# HMA domain-containing protein from Microbacterium: a nanobody interface, change by change

The target is an HMA domain-containing protein from Microbacterium, and the binder is a nanobody; residues are numbered sequentially along each chain as shown.

Target sequence: MGARGAVGTRTRRIMTQDLADIQLLRIDGMTCSHCEHSVTEALVALPEIAAVTADAAAGTARIEAVGALDLDRIDAAVTEAGYRLVR

Starting nanobody sequence: DVQLVESGGGLVQPGGSLRLSCAASGRTSSIYTMGWFRQAPGKAREFVVAIRERPGTDDAVSLEGRFTISRDNAKNTVYLQINSLRPEDTAVYYCASSKTYYRYLPPREDYYDYWGQGTLVTVSS

Predicted structure:
């Protein structure tokens, strides 16, 4: 996408919210597949999150969002599940 | 990673019923969604039904009410029940699964990570 009126608009697979569709969260306390399941359920309870892939070995959760991410809401959900979001 | 093996295909009469099975093996603890697609000769593969594991009650979405999906107590096997079979149901039926938990059960094949080799269902005309 060029610099014209599109500069603020949409390069479009890159400049659209498509790049923000996938976020990688670091989460402490995930030690097993049960923990992956708990983190996944906690995150998917948030309506702005469309997809979750949790990985306890890596200590991460990859998420796809359909709107603005609210790290405070994510932090609260992860904490409620018994884990810690690394901010 | 995950292997999927379908079974239960065969020749059936119109109006009959058939139950297909899909057994998953390997790293199954991270499988959240399993589903069935089908491909008739000369056509694109199309979504039939999927089931997603969730706390309490599993979610399911189907192409139409003649298709139902269930998971047995072992959780590594899903079943596709096809009722009121019609000649247009003739197709190779594929089991598919995903390691990503999706909020909405995706009816598109590119959301599924693992696929079986298929089982043929033939409905006589």

The structures and binding outcomes here are all computed, not measured, and only experiments could confirm them.

## CDR2 position 53, near target H37

The first design combines E53R + R103N. It is predicted to bind worse than the starting nanobody, which stays the working design. In CDR2, E53 only grazes the target's H37, while R53 hydrogen-bonds to it. In CDR3, R103 uses its side chain to hydrogen-bond to the backbone of target V44, L46 and I49, and also packs against P47 and A50. N103 keeps only the I49 and A50 contacts. The shorter side chain probably cannot cover the same ground, though the two changes were not separated.

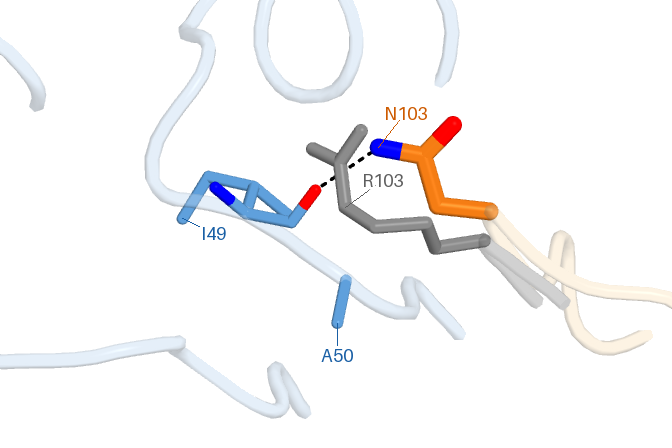
Close-up of R103N with target residues I49 and A50; the old side chain is gray, the new one orange and the target blue. In every panel, a dashed line is a polar contact in that particular model; the text follows the consensus of the predictions, so the two can differ.

The second design is E53I alone. It outperforms the starting nanobody in silico and becomes the working design. E53 had little more than a glancing contact with H37, and I53 has no lasting contact with the target at all. The nanobody's predicted placement shifts a little, but the contacts don't explain the gain.

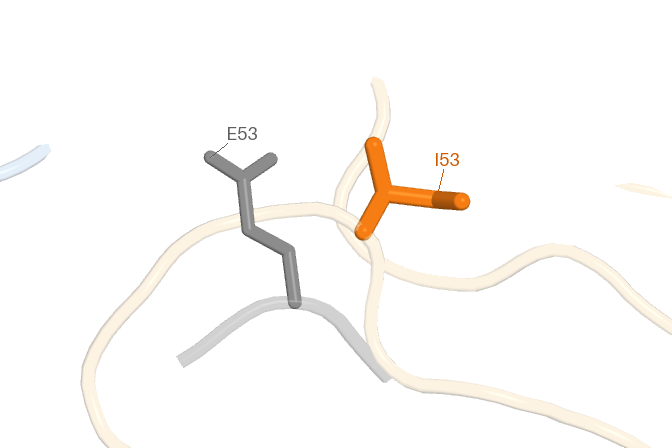
Close-up of E53I, with no target residue close enough to be drawn.

## CDR3 positions 101, 104 and 111

Y101A + Y111I comes next, and this design is predicted to be neutral, so the working design stays. Y101 packs on T40 and V44 of the target, and its backbone pairs with the backbone of V52. A101 keeps the V44 contact and the backbone pairing but loses T40. Y111 packs on and hydrogen-bonds to target R13; I111 does neither. Elsewhere, R103 gains a hydrogen bond to the backbone of A45, which may offset some of what is lost.

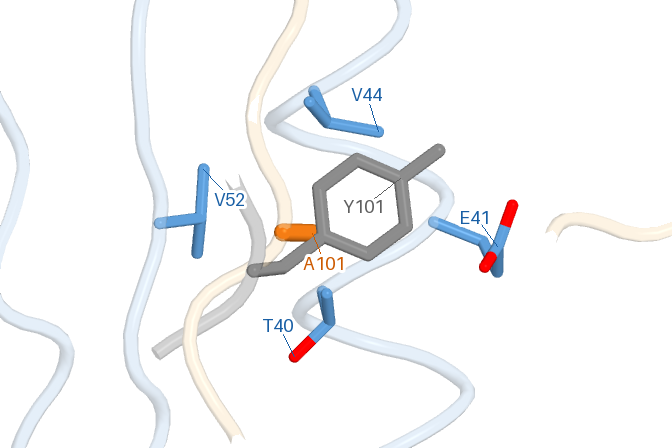
Close-up of Y101A with target residues T40, E41, V44 and V52.

Y104H swaps one aromatic ring for another, smaller one, also in CDR3. It ranks level with the working design and is not carried forward. Neither Y104 nor H104 makes a steady contact with the target, which fits the flat result.

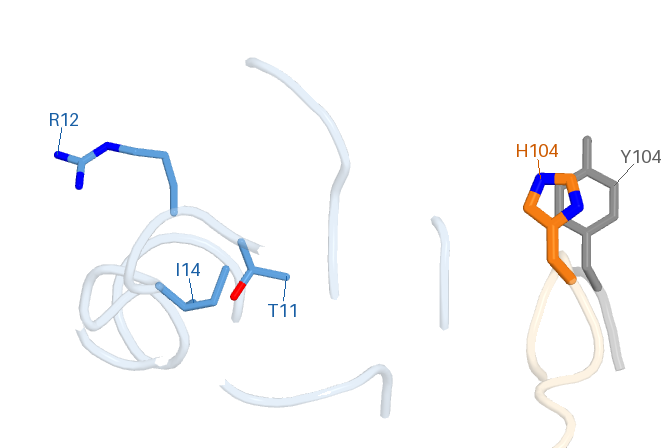
Close-up of Y104H with target residues T11, R12 and I14.

## CDR2 position 54, beside target H37 and E41

In the next design the changes are R54Y + Y111F. It is predicted to be strongly beneficial, and both changes enter the working design. R54 scarcely met H37, whereas Y54 packs on H37 and E41 and hydrogen-bonds to E41. Y111 gives up its contacts with R13, and F111 finds no replacement. In CDR1, the backbone of S29 gains a hydrogen bond to H37, and Y32 trades its hydrogen bond to H37 for one to T40. A broad aromatic ring with a polar hydroxyl suits a surface offering both H37 and E41, so Y54 is the likelier source of the gain, but the pair was tested together.

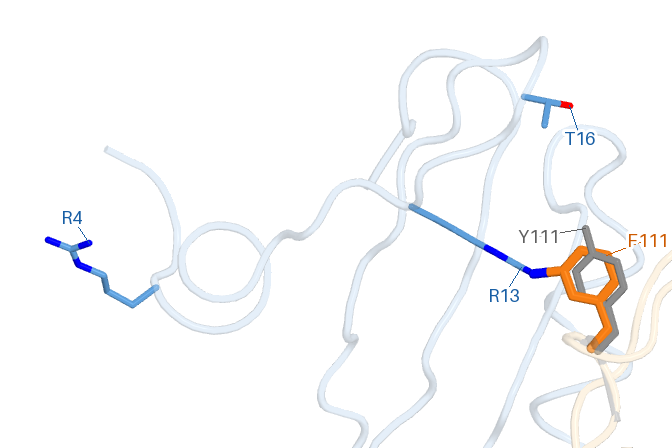
Close-up of Y111F with target residues R4, R13 and T16.

R27Y + Y101M pairs a CDR1 change with one in CDR3. The design ranks far lower than the working design, which stays. R27 forms a salt bridge with the target's E36, and Y27 has no steady contact to put in its place. M101, by contrast, keeps every listed contact of Y101: T40, V44 and the backbone pairing with V52. Losing a pairing of opposite charges is a plausible cause, though M101 cannot be ruled out as a contributor.

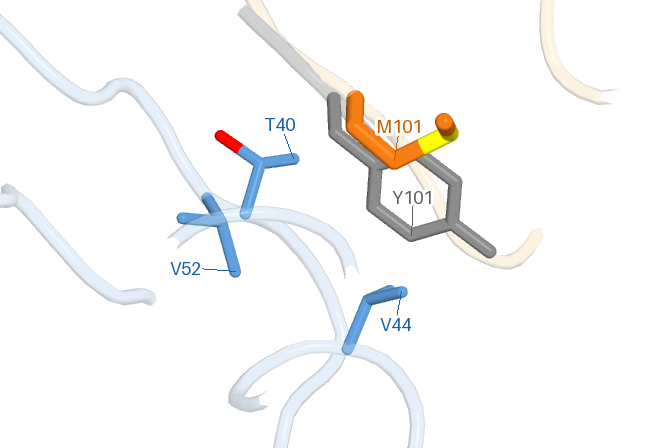
Close-up of Y101M with target residues T40, V44 and V52.

Y54N is tested by itself, and it is predicted to be strongly deleterious. The working design keeps Y54. That tyrosine's packing on H37 and E41 and its hydrogen bond to E41 all go, leaving N54 with a slight touch on H37. Y32 picks up a hydrogen bond to H37, evidently not enough to compensate. Asparagine is polar but small and has no ring, which probably leaves this patch of helix poorly covered.

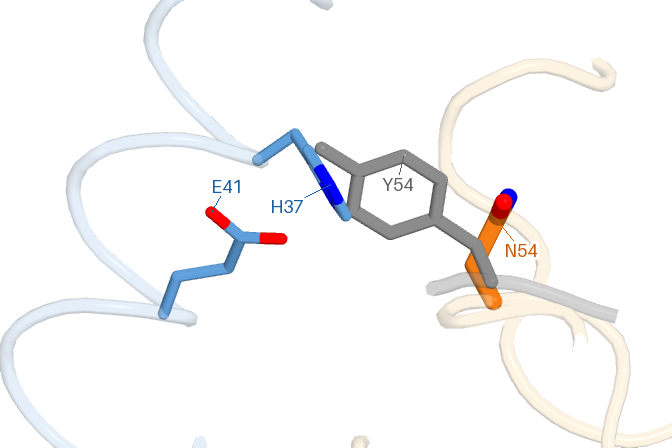
Close-up of Y54N with target residues H37 and E41.

The Y101F design removes one hydroxyl from CDR3. Its predicted binding is about the same, and the working design does not change. F101 still packs on T40 and V44, and its backbone still pairs with V52. Since the hydroxyl had no listed hydrogen bond to the target, its removal would be expected to cost little.

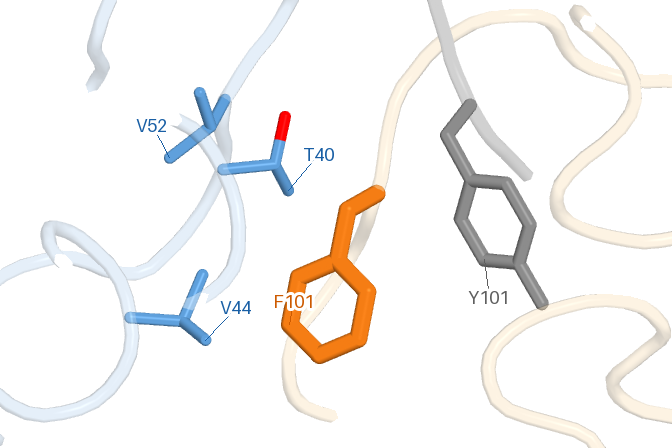
Close-up of Y101F with target residues T40, V44 and V52.

Y54L + Y102I replaces two tyrosines with aliphatic residues. It underperforms the working design by a wide margin in silico and is dropped. L54 makes no steady contact where Y54 had packed on H37 and E41. I102 only brushes A50, whereas Y102 packed on A51. Two gains, a Y32 hydrogen bond to H37 and P55 packing on E41, do not rescue the design. Leucine is greasy but lacks the ring and the hydroxyl, which may be why it cannot stand in for Y54; how much Y102I adds is unknown.

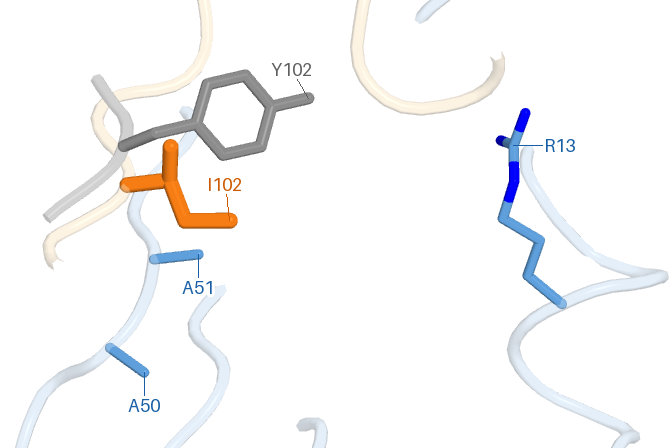
Close-up of Y102I with target residues R13, A50 and A51.

## CDR3 along the target strand A50 to T53

Y101W + F111Q is predicted to be beneficial, and both changes join the working design. W101 keeps the contacts with T40 and V44 and the backbone pairing with V52, and its side chain also reaches A50 and A51. Position 111 has no steady target contact as either F or Q. Tryptophan's larger nonpolar surface is a reasonable explanation for the gain, although F111Q was not tested separately.

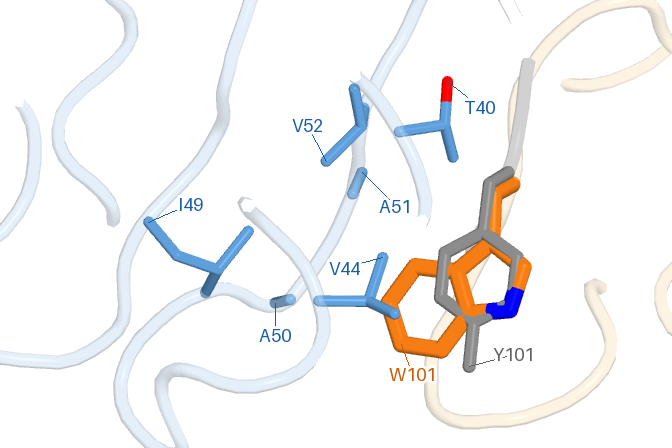
Close-up of Y101W with target residues T40, V44, I49, A50, A51 and V52.

T100S + R103L changes two neighboring parts of CDR3. This design ranks far below the working design, which stays. In the working design, T100 hydrogen-bonds to T53, and R103 holds the backbone of V44, L46 and I49 while packing on P47 and A50. For the variant, the modelling gives no binding arrangement trustworthy enough to read contacts from, so the size of the drop cannot be traced to either residue.

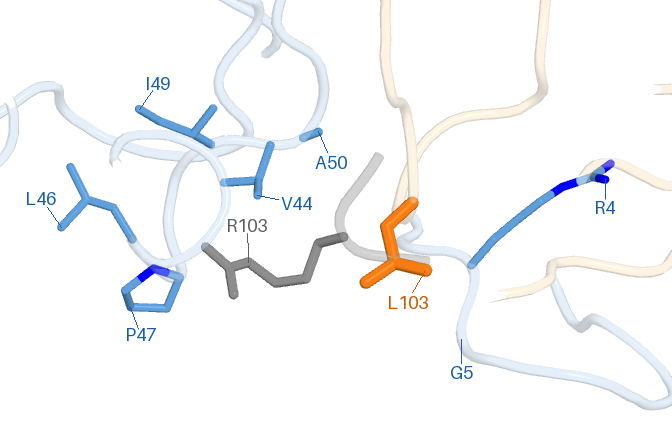
Close-up of R103L with target residues R4, G5, V44, L46, P47, I49 and A50.

Y32F + Y102N touches CDR1 and CDR3 together. Predicted binding is roughly level, and the working design is kept. F32 still packs on H37 and T40 but loses the hydrogen bond to T40. N102 makes only light contact with A50 and A51, and W101 no longer packs on A51. Against those losses, R108 forms a salt bridge with E64, an attraction between opposite charges that might balance the account.

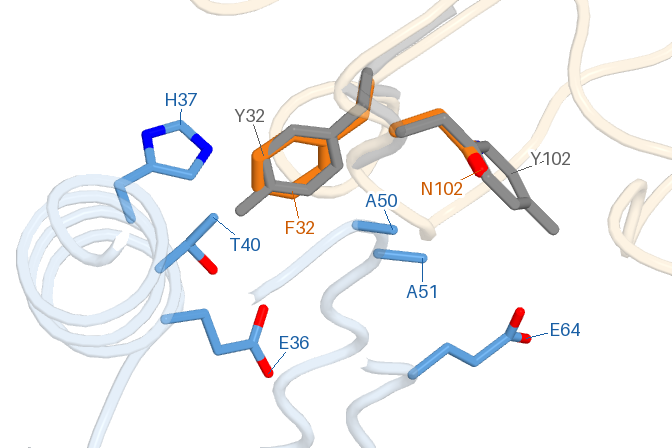
Close-up of Y32F and Y102N with target residues E36, H37, T40, A50, A51 and E64.

Y54R returns to the CDR2 position beside the helix. It is predicted to bind worse, and Y54 remains in the working design. R54 makes a salt bridge with E41 but gives up the packing on H37 and E41. Around it, S30 gains a hydrogen bond to E36 and Y32 trades T40 for H37, while K99 loses its packing on T53 and W101 its packing on A51. Opposite charge alone seems a poor substitute for an aromatic side chain here.

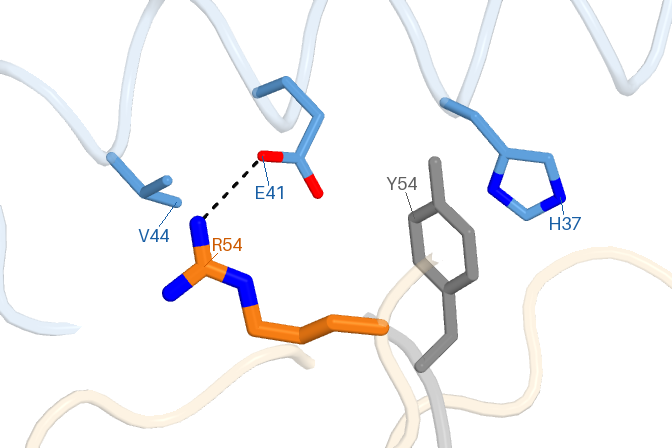
Close-up of Y54R with target residues H37, E41 and V44.

## CDR3 position 103 and the loop from L46 to I49

Y102R + R103V ranks lower than the working design and is not carried forward. R102 still packs on A51, as Y102 did. V103 keeps its backbone pairing with A50 and packs there, but the side-chain hydrogen bonds to the backbone of V44, L46 and I49 are gone, as is the packing on P47. Valine has no polar group to offer that loop. The nanobody also sits differently on the target, so other causes are possible.

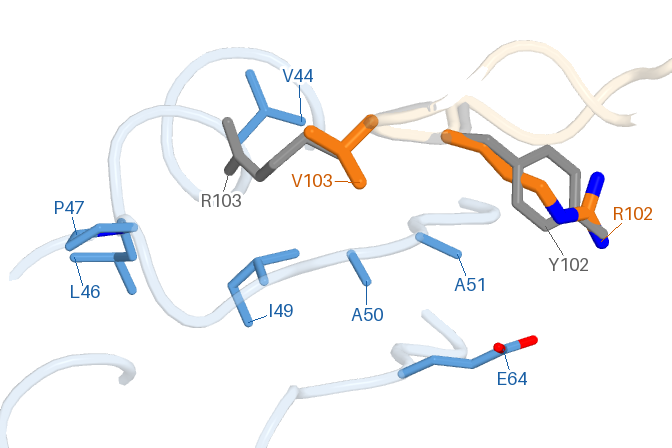
Close-up of Y102R and R103V with target residues V44, L46, P47, I49, A50, A51 and E64.

With Y102E + R103L, the design is predicted to be strongly deleterious, and the working design stands. Y102 had packed on A51, and R103 had held the loop. No reliable arrangement emerges for the variant, so its new contacts cannot be described, nor the blame divided.

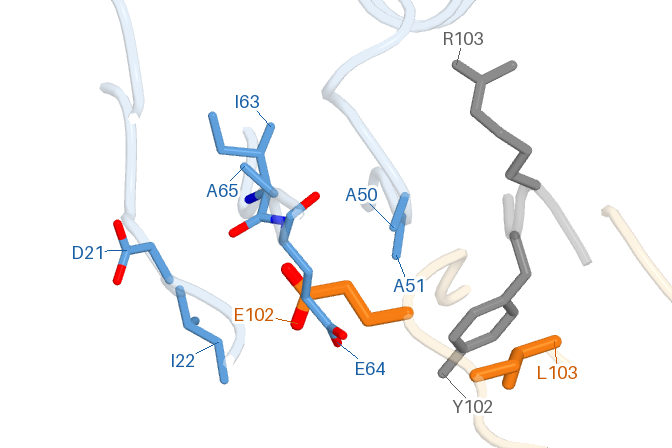
Close-up of Y102E and R103L, laid onto the earlier design's pose, with target residues D21, I22, A50, A51, I63, E64 and A65.

R103L is then tested without a partner. It is predicted to bind worse, so R103 stays. L103 retains the backbone pairing and packing at A50 but loses all three side-chain hydrogen bonds and the contact with P47. Leucine has bulk but cannot form hydrogen bonds through its side chain, a likely reason for the loss.

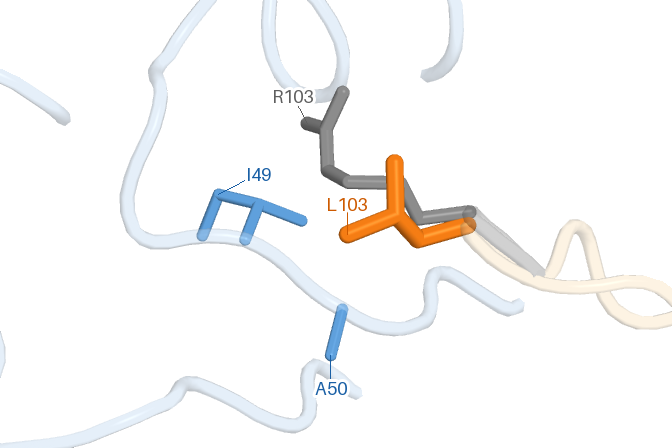
Close-up of R103L with target residues I49 and A50.

Y32W + R103Q underperforms in silico, leaving the working design as it was. W32 packs on H37 and T40 without the hydrogen bond to T40. Q103 keeps only its contacts with A50. S30 gains a hydrogen bond to E36, while the S29 backbone loses its bond to H37 and W101 its packing on A51. Glutamine is polar but shorter than arginine and uncharged, which may leave it unable to hold the loop; the share due to Y32W is unclear.

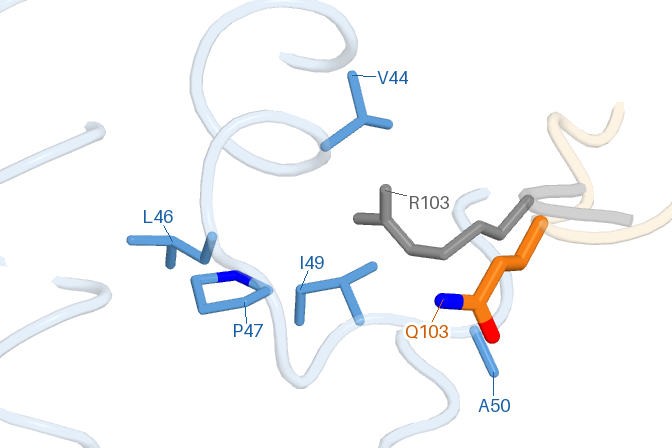
Close-up of R103Q with target residues V44, L46, P47, I49 and A50.

R103A trims the same side chain to a methyl group. The design ranks lower, and the working design is unchanged. A103 still pairs with A50 through the backbone and packs on it, but every side-chain hydrogen bond to the loop and the contact with P47 disappear. The likely reason is simply that alanine is too small and nonpolar to replace them.

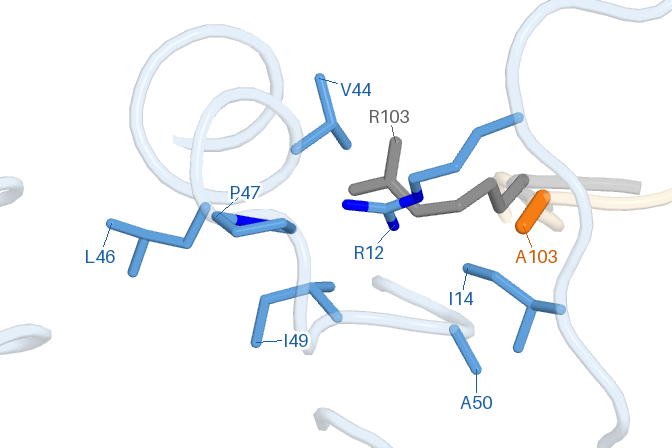
Close-up of R103A with target residues R12, I14, V44, L46, P47, I49 and A50.

## CDR1 position 32 and CDR3 position 101, around target T40

Y32N + W101D is predicted to be strongly deleterious, and neither change is kept. N32 has only faint contact with H37 and T40, where Y32 packed on both and hydrogen-bonded to T40. D101 still touches T40 and keeps the backbone pairing with V52, but loses V44, A50 and A51. K99 also stops packing on T53. A small charged side chain suits that nonpolar surface poorly, though the two losses cannot be weighed separately.

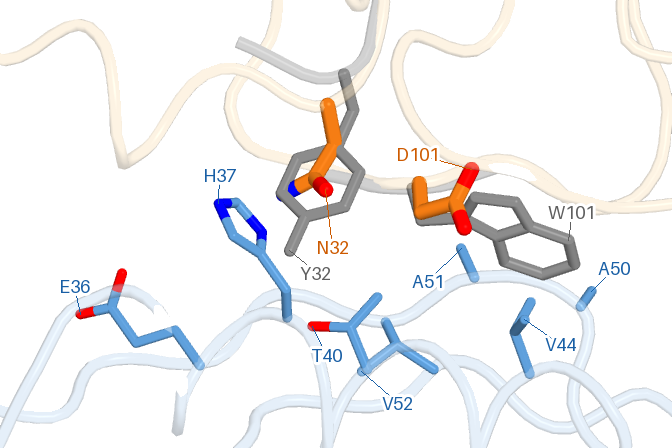
Close-up of Y32N and W101D with target residues E36, H37, T40, V44, A50, A51 and V52.

The best design overall is therefore the working design carrying E53I, R54Y, Y101W and Y111Q, which ranks far higher than the starting nanobody.

Final nanobody sequence: DVQLVESGGGLVQPGGSLRLSCAASGRTSSIYTMGWFRQAPGKAREFVVAIRIYPGTDDAVSLEGRFTISRDNAKNTVYLQINSLRPEDTAVYYCASSKTWYRYLPPREDQYDYWGQGTLVTVSS

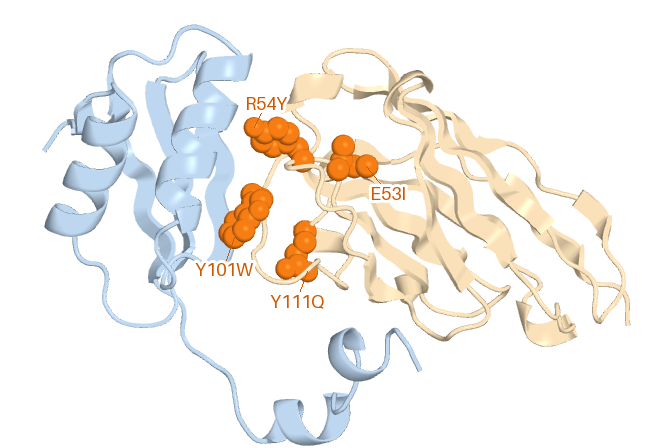
The whole final complex, with the target pale blue, the nanobody pale orange and the side chains that differ from the start shown as orange spheres.

## What this target wants from a binder

The predictions favor an aromatic, hydrogen-bonding side chain at position 54, facing H37 and E41. Tyrosine outranks asparagine and arginine there in single changes, and leucine also fails, though alongside Y102I.

Position 103 favors arginine, whose side chain holds the backbone of V44, L46 and I49. Leucine and alanine rank lower on their own, and asparagine, valine and glutamine do so in combinations. Keeping the backbone pairing with A50 is not enough.

At 101, a large nonpolar surface looks best against T40, V44, A50 and A51. Tryptophan's advantage came with F111Q, phenylalanine matches tyrosine, and aspartate is best avoided, with the caveat that it was tested beside Y32N.

In CDR1, the predictions lean toward keeping R27 opposite E36 and an aromatic residue at 32 near H37 and T40, but every test of these was paired. Positions 100 and 102 are likewise unresolved. Position 104 tolerates histidine, 111 seems not to need its R13 contact, and isoleucine at 53 helps for reasons the contacts don't show.